Engineer: The target is an HNH homing endonuclease from Zindervirus, possibly just one domain of it: MELWLPVKGYEGRYSVSNRGVVVSHLTGKQLTQSCNTFGYKQVSLHKDGKQVSKTVHRLVAEVFIPNHNSLPFVNHKDEDKTNNDVSNLEWCTCQYNTEYSCAKEFTFISPEGKVVDVFNLSSFCKANKLDKAAMQKVSAGLRKSHKGWKSTT

The starting minibinder is: SKALYFGEKISEYMLEFNLNGDYEKAYKGLEEVEREIKSLLENDKSLSEEERETFKNILDLVQRIKKGVKEAINQ

Modelled complex:
């Protein structure tokens, strides 16, 4: 079931669906979604002569998911930052999504049993032909292994 | 502008649906907006081709929103 609500702070101008689609009321068209440097989908919103980039997952959560405890972050449950269906989103106290945590270290156990420190997960996964989302799940304890790579915990 | 007017009306009924739970009132309000846009497209000869395309797109949006409200009524 596709449901629509006005984008918070942009009532009358933009709406967002529970599936992560953003539309302009002024043109009737979907907004183009781009990826930011952290892999999140974003749209450009215009109001009062100002243009602001907003991440889609936050737009969905702000209107569809109650946030009674004023939690600061929105998490993708399946760790796919392009899956902005409301069922995949939750408010959280931890920044599982490292939008501003560029220096975060990861530590894995290689298939050979060696401890490997990782300072940039995207670059590491590219260099080792690994799936980044799977490695994030391994590091978070949500998955035991990926291609033989394991968490130290 | 007329596009902003319709956008504000659509937003009002989406909030009526979500906040007040009066799905029938929200649906009827969206039907009224739909009729207003159809009348505009049929009767306003001063619309440019660009404006006509814009209001056709807004009409399609209203119809998608209205469908979601009706599916919620039927659950």
């Amino acid at each position: 079931m596709e449901l629509w609500l006005p984008v918070k702070g942009y009532e009358g101008r933009y709406s967002v669906s529970n599936r992560g689609v953003v539309v302009s009321h002024l043109t009737g068209k979907q907004l183009t979604q781009s990826c930011n440097t952290f892999g999140y989908k974003q749209v450009s919103l215009h109001k009062d002569g100002k243009q602001v980039s907003k991440t889609v997952h936050r737009l969905v959560a702000e209107v569809f998911i109650p946030n009674h405890n004023s939690l600061p972050f929105v998490n993708h449950k399946d760790e796919d930052k392009t899956n902005n269906d409301v069922s995949n989103l939750e408010w959280c106290t931890c920044q599982y999504n490292t939008e501003y945590s560029c220096a975060k270290e990861f530590t894995f156990i290689s298939p050979e049993g060696k401890v490997v420190d990782v300072f940039n997960l995207s670059s590491f996964c590219k260099a080792n032909k690994l799936d980044k989302a799977a490695m994030q799940k391994v590091s978070a304890g949500l998955r035991k292994s990926h291609k033989g790579w394991k968490s130290t915990t | 502008s007329k596009a902003l007017y319709f956008g504000e009306k659509i937003s009002e009924y989406m909030l009526e649906f979500n906040l007040n739970g009066d799905y029938e009132k929200a649906y009827k309000g969206l039907e009224e907006v739909e009729r207003e846009i159809k009348s505009l497209l049929e009767n306003d000869k001063s619309l440019s081709e660009e404006e006509r395309e814009t209001f056709k797109n807004i009409l399609d949006l209203v119809q998608r929103i209205k469908k979601g409200v009706k599916e919620a009524i039927n659950q």

Analyst: Every structure and binding outcome here comes from computation rather than experiment.

Engineer: Would Gly7Ala make the binder better?

Analyst: Probably not; predicted binding is far worse. Gly7, in the binder's first helix, makes a backbone hydrogen bond to target His25. With alanine, no reliable pose emerges, perhaps because a methyl group crowds this close approach.

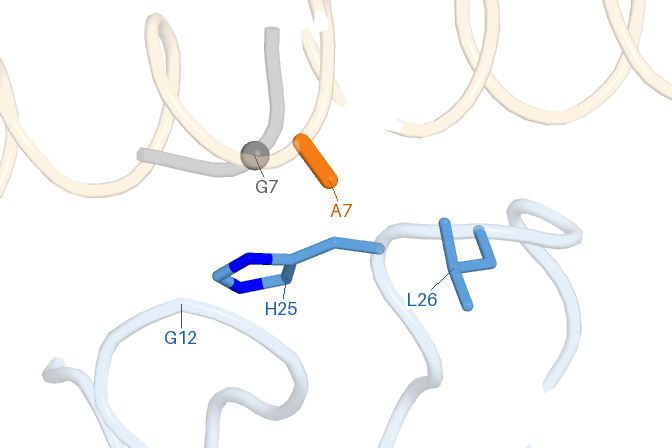
Gly7Ala beside target Gly12, His25 and Leu26, with the old side chain gray, the new one orange and target residues blue. Here and below, any dashes link polar atoms that lie close in one sampled model; some don't hold up in repeat predictions, and the text doesn't count them.

Engineer: Is it correct that Asp60Ser outperforms the incumbent, our best design so far?

Analyst: Correct, it is predicted to, and it takes over. Neither residue at this third-helix position touches the target steadily, and binder Asn57 loses its hydrogen bond to the backbone of target Thr27. The contacts don't explain the gain.

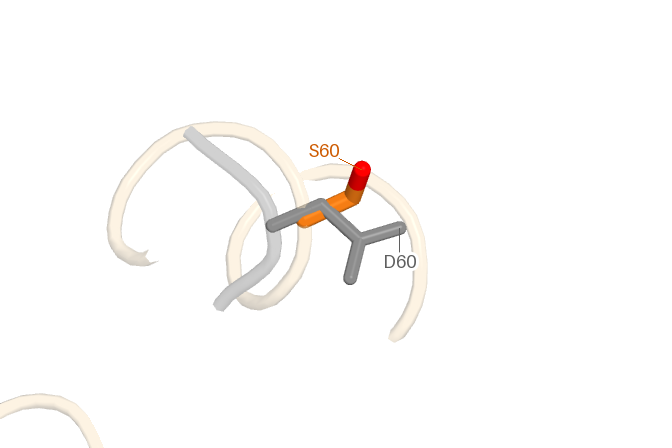
Asp60Ser, with no target residue near enough to draw.

Engineer: Does the Asn20Pro variant bind less well than the incumbent?

Analyst: No, it is modelled to bind better and is kept. This loop position makes no steady contact either way, but proline may stiffen the loop and adjust the fit. Binder Ser11 gains a hydrogen bond to the backbone of target Gly12, while binder Ile58 and Leu61 reach target Leu26 and Gly28, respectively. Binder Met14 leaves target Ser15.

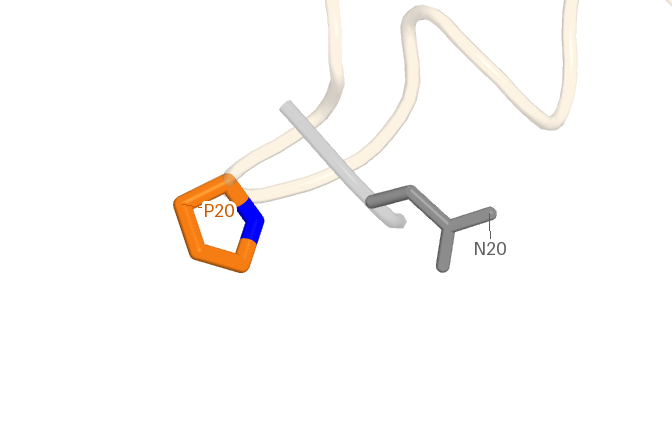
Asn20Pro, with the old binder laid onto the new pose and no target residue near enough to draw.

Engineer: A colleague thinks Ile58Glu with Arg64Met binds more poorly. Is that true?

Analyst: The prediction agrees, by a wide margin, and offers no dependable pose. In the third helix, Ile58 rests against target Leu26, while Arg64 lies on target Trp4 and forms a salt bridge with target Glu2. Either adding charge at a greasy contact or removing the bridge could be responsible.

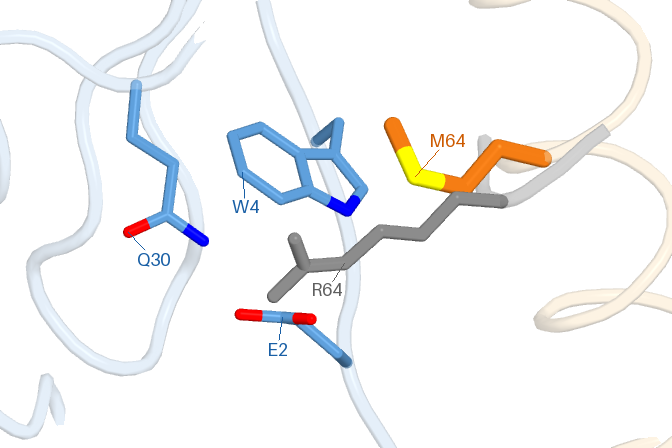
Arg64Met near target Glu2, Trp4 and Gln30.

Engineer: Does Gly7Ala disrupt association on the current incumbent?

Analyst: Yes, predicted association weakens. This time alanine keeps the backbone hydrogen bond and presses against target His25 and Leu26. Extra contact brings no benefit, which suggests that the helix sits best with no side chain here.

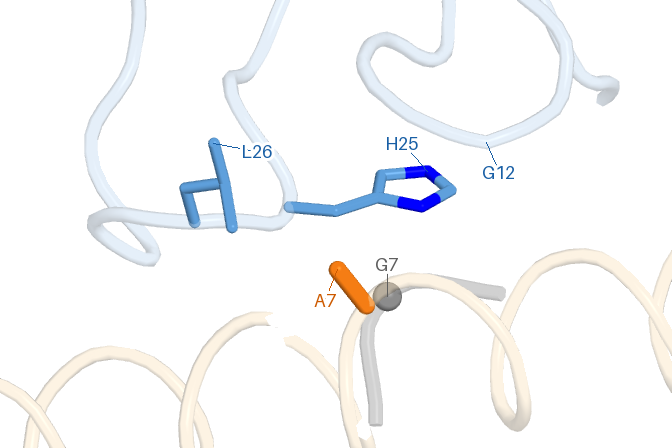
Gly7Ala beside target Gly12, His25 and Leu26.

Engineer: Is binding lost with Phe17Ile, Leu19Phe and Gly68Arg?

Analyst: Yes, computed binding falls sharply, with no trustworthy pose. Binder Phe17 packs against target Leu3, binder Leu19 has no steady contact, and binder Gly68 grazes target Met1, Glu2 and Leu3. Arginine may be too bulky there, but the replacements can't be separated.

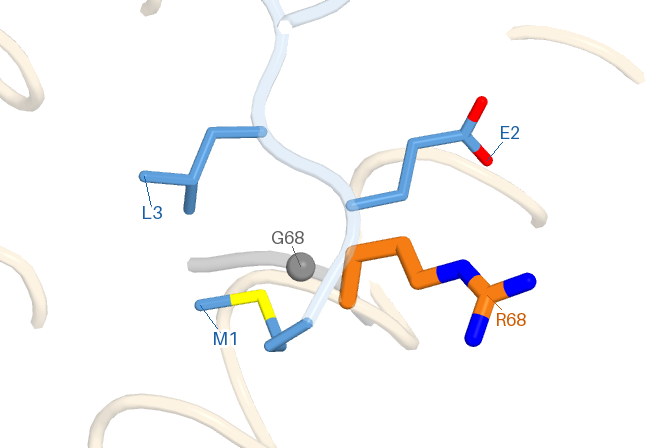
Gly68Arg near target Met1, Glu2 and Leu3.

Engineer: Would Leu61Asn with Glu71Leu improve the binder?

Analyst: Probably not; it looks far worse, and the model finds no convincing complex. Binder Leu61 covers target Val23, His25 and Gly28, while binder Glu71 lies against target Met1. Burying a polar amide near valine could be costly, though either replacement may contribute.

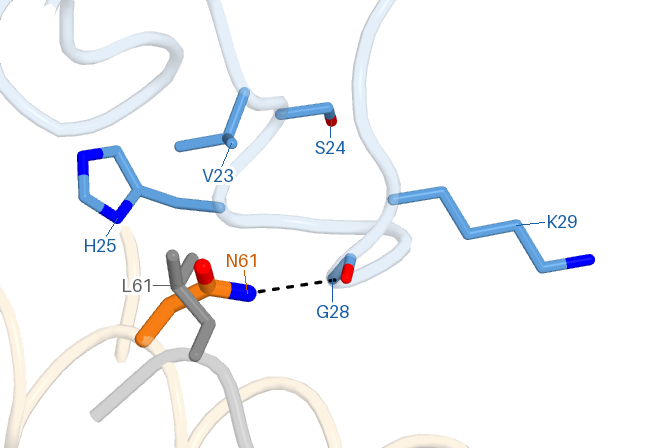
Leu61Asn among target Val23, Ser24, His25, Gly28 and Lys29.

Engineer: Is it correct to say that Phe17Asp beats the incumbent?

Analyst: Incorrect; it is predicted to underperform. Aspartate gives up the ring's contact with target Leu3, and binder Leu15 slips off target Pro6. A short, charged side chain seems a poor partner for this nonpolar patch.

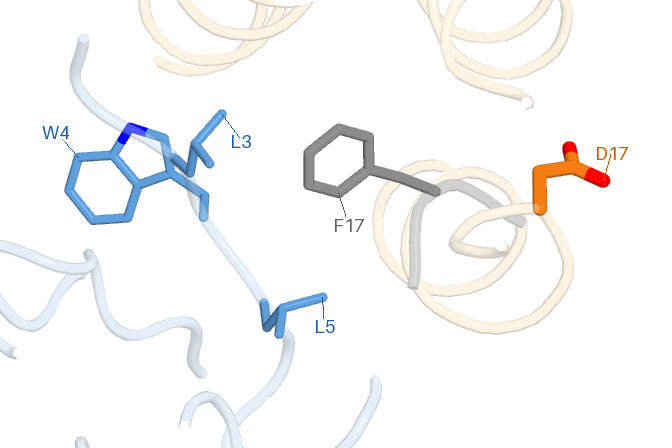
Phe17Asp near target Leu3, Trp4 and Leu5.

Engineer: Does the variant with Ala3Val, Leu19Phe and Ile58Asn bind less well?

Analyst: Yes, less well in the model. Binder Val3 packs against target Leu26, which alanine only brushed, and Phe19 makes no steady contact. Binder Asn58 trades packing on Leu26 for a hydrogen bond to the backbone of target His25, and binder Asn57 regains its bond to target Thr27. However, binder Gly7 loses its bond to His25, and binder Leu61 leaves target His25 and Gly28. The new polar contacts apparently don't compensate.

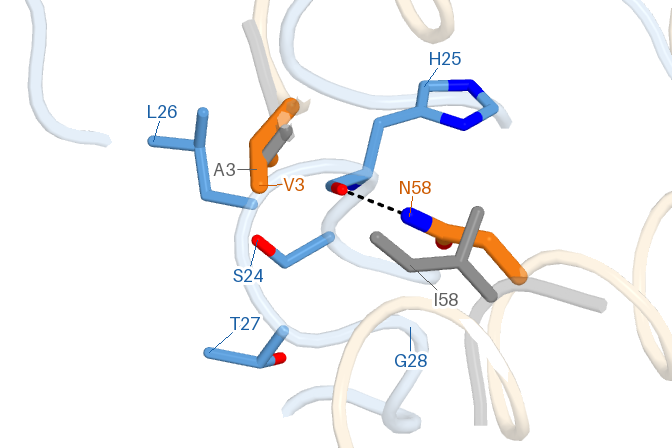
Ile58Asn and Ala3Val along the target stretch from Ser24 to Gly28.

Engineer: My colleague expects Ile65Thr to bind more poorly. Is that so?

Analyst: Yes, far more poorly by prediction, without a credible pose. Ile65, in the third helix, packs against target Trp4. Threonine is also branched but smaller and polar, so hydrophobic coverage of that ring probably matters.

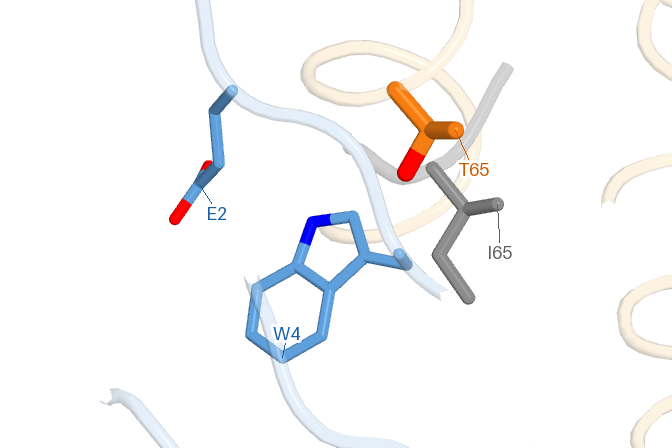
Ile65Thr near target Glu2 and Trp4.

Engineer: Do Leu15Asn, Asn57Ser and Arg64Tyr together disrupt association?

Analyst: Yes, modelled association suffers badly. Binder Asn15 still touches target Pro6, while binder Ser57 keeps target Gly28 but loses Lys29. Binder Tyr64 stays on target Trp4, with a hydrogen bond to target Glu2 in place of the salt bridge. Binder Leu61 also leaves target His25. The lost charge pairing is one plausible cause among several.

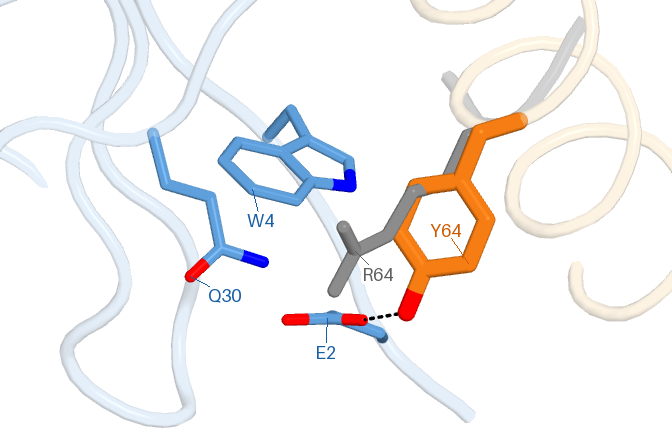
Arg64Tyr near target Glu2, Trp4 and Gln30.

Engineer: Is binding lost with Ala3Arg, Ile65Ala and Glu71Ala?

Analyst: Yes, predicted binding declines steeply. Binder Arg3 packs against target Leu26 and binder Ala71 still meets target Met1, but binder Ala65 hardly reaches target Trp4. Binder Met14 and Leu61 also lose target Leu5 and Gly28, respectively. Given the threonine result, I suspect position 65, though it isn't isolated here.

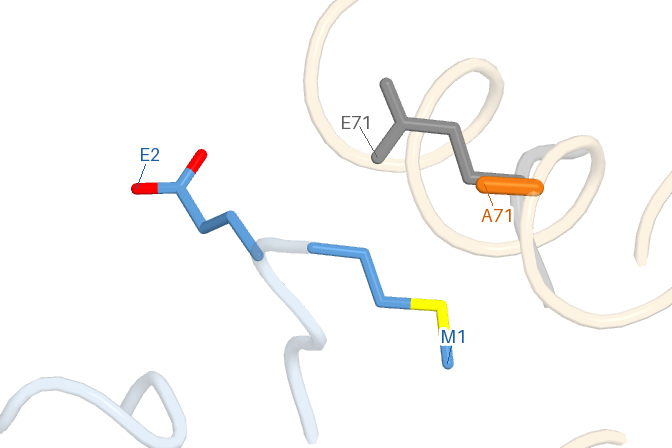
Glu71Ala near target Met1 and Glu2.

Engineer: Would Ile58Tyr make the binder better?

Analyst: Probably not; it looks much worse, with no reliable pose. Tyrosine puts a long, polar-tipped ring where isoleucine meets target Leu26. Alongside the glutamate and asparagine variants, this suggests a preference for a compact, nonpolar side chain.

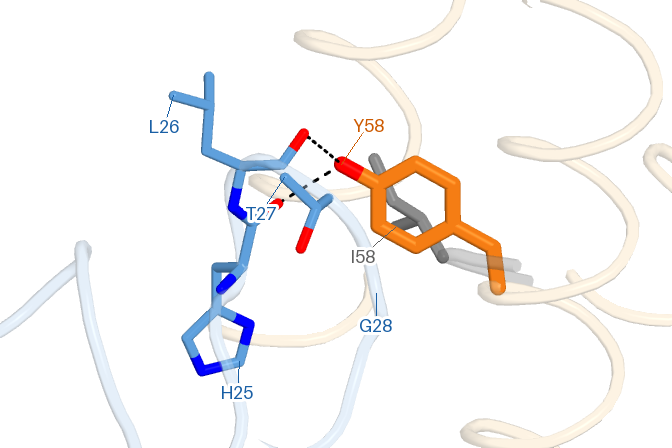
Ile58Tyr near target His25, Leu26, Thr27 and Gly28.

Engineer: Is it correct that Met14Val with Gln75Arg outperforms the incumbent?

Analyst: Incorrect; its computed binding is weaker. Binder Val14 still meets target Trp4, Leu5 and Pro6, and the terminal Arg75 still meets target Met1. Unchanged partners leave the drop unexplained, although valine is shorter and less suited to a helix.

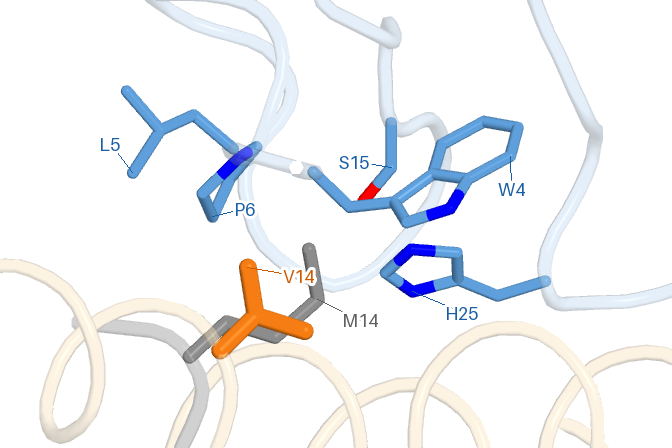
Met14Val near target Trp4, Leu5, Pro6, Ser15 and His25.

Engineer: Does Leu4Glu with Met14Leu bind less well?

Analyst: No, it is predicted to bind better and becomes the incumbent. Binder Glu4 keeps the contact with target Leu26. Binder Leu14 holds target Trp4 and Pro6 but releases Leu5, as does binder Asn18, and binder Leu61 leaves target His25. Leucine may fit more snugly, but the contacts don't account for the gain or single out either replacement.

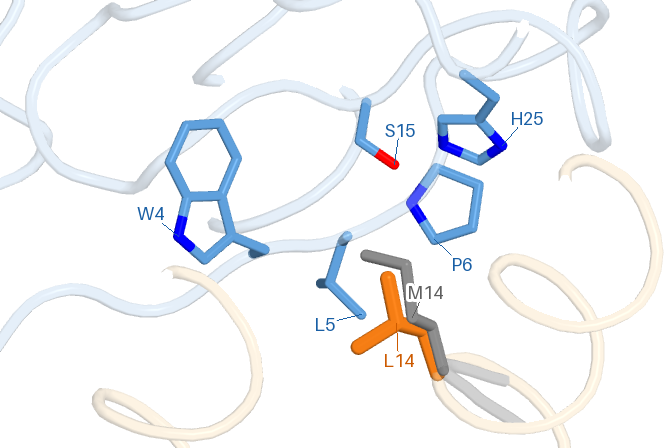
Met14Leu near target Trp4, Leu5, Pro6, Ser15 and His25.

Engineer: My colleague thinks Thr54Asn, Leu61Phe and Glu71Tyr together bind more poorly. Do you agree?

Analyst: No, modelled binding is stronger, and this variant is carried forward. Binder Phe61 keeps target Val23 and exchanges Gly28 for Trp4, so aromatic packing may help, though the credit can't be divided. Binder Asn54 only skims target Thr27, and binder Tyr71 lies against target Met1, which binder Gln75 leaves. Binder Leu19 now reaches target Leu3 and Leu5, and binder Ser11 shifts its hydrogen bond from the backbone of target Gly12 to that of Glu11.

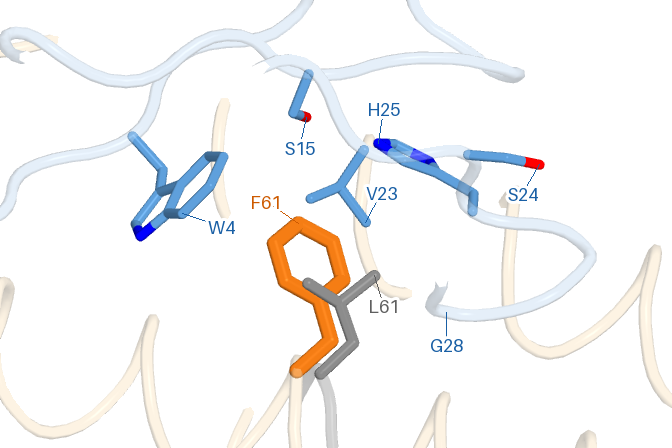
Leu61Phe among target Trp4, Ser15, Val23, His25 and Gly28.

Engineer: Do Leu14Glu, Phe17Tyr and Phe61Thr disrupt association?

Analyst: Yes, severely in the prediction, leaving no dependable pose. Binder Leu14 and Phe61 both contact target Trp4, while binder Phe17 now only brushes target Leu3, Trp4 and Leu5. Surrounding tryptophan with charged and polar groups probably undermines the hydrophobic interface.

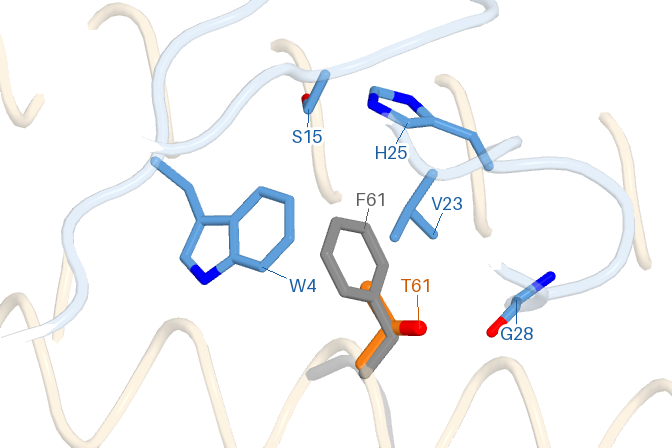
Phe61Thr near target Trp4, Ser15, Val23, His25 and Gly28, with the variant laid onto the earlier design's pose.

Engineer: Which design comes out best?

Analyst: The one carrying Leu4Glu, Met14Leu, Asn20Pro, Thr54Asn, Asp60Ser, Leu61Phe and Glu71Tyr. It has a confidently modelled interface and far better predicted binding than the start: SKAEYFGEKISEYLLEFNLPGDYEKAYKGLEEVEREIKSLLENDKSLSEEERENFKNILSFVQRIKKGVKYAINQ

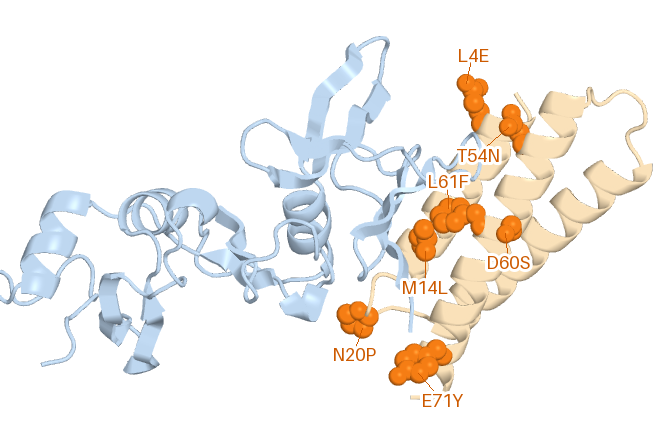
The whole final complex, with the target pale blue, the binder pale orange and side chains that differ from the start as orange spheres.

Engineer: What does this target want from a binder?

Analyst: The predictions favor hydrophobic coverage of target Trp4 by binder Leu14, Phe61 and Ile65, extended by binder Leu15 on target Pro6 and binder Leu19 on target Leu3, Leu5 and Phe64. Binder Arg64 adds a salt bridge to target Glu2, and binder Tyr71 covers target Met1. At the target's His25 and Leu26 loop, they favor glycine at binder position 7 and a compact hydrophobe at 58. Away from the interface, Pro20 and Ser60 each help.

They disfavor added bulk at binder position 7, tyrosine at 58, aspartate at 17 and threonine at 65. Variants that put polar residues at 14, 58 or 61, or replace Arg64, also fare worse, though that evidence mostly comes from combined replacements.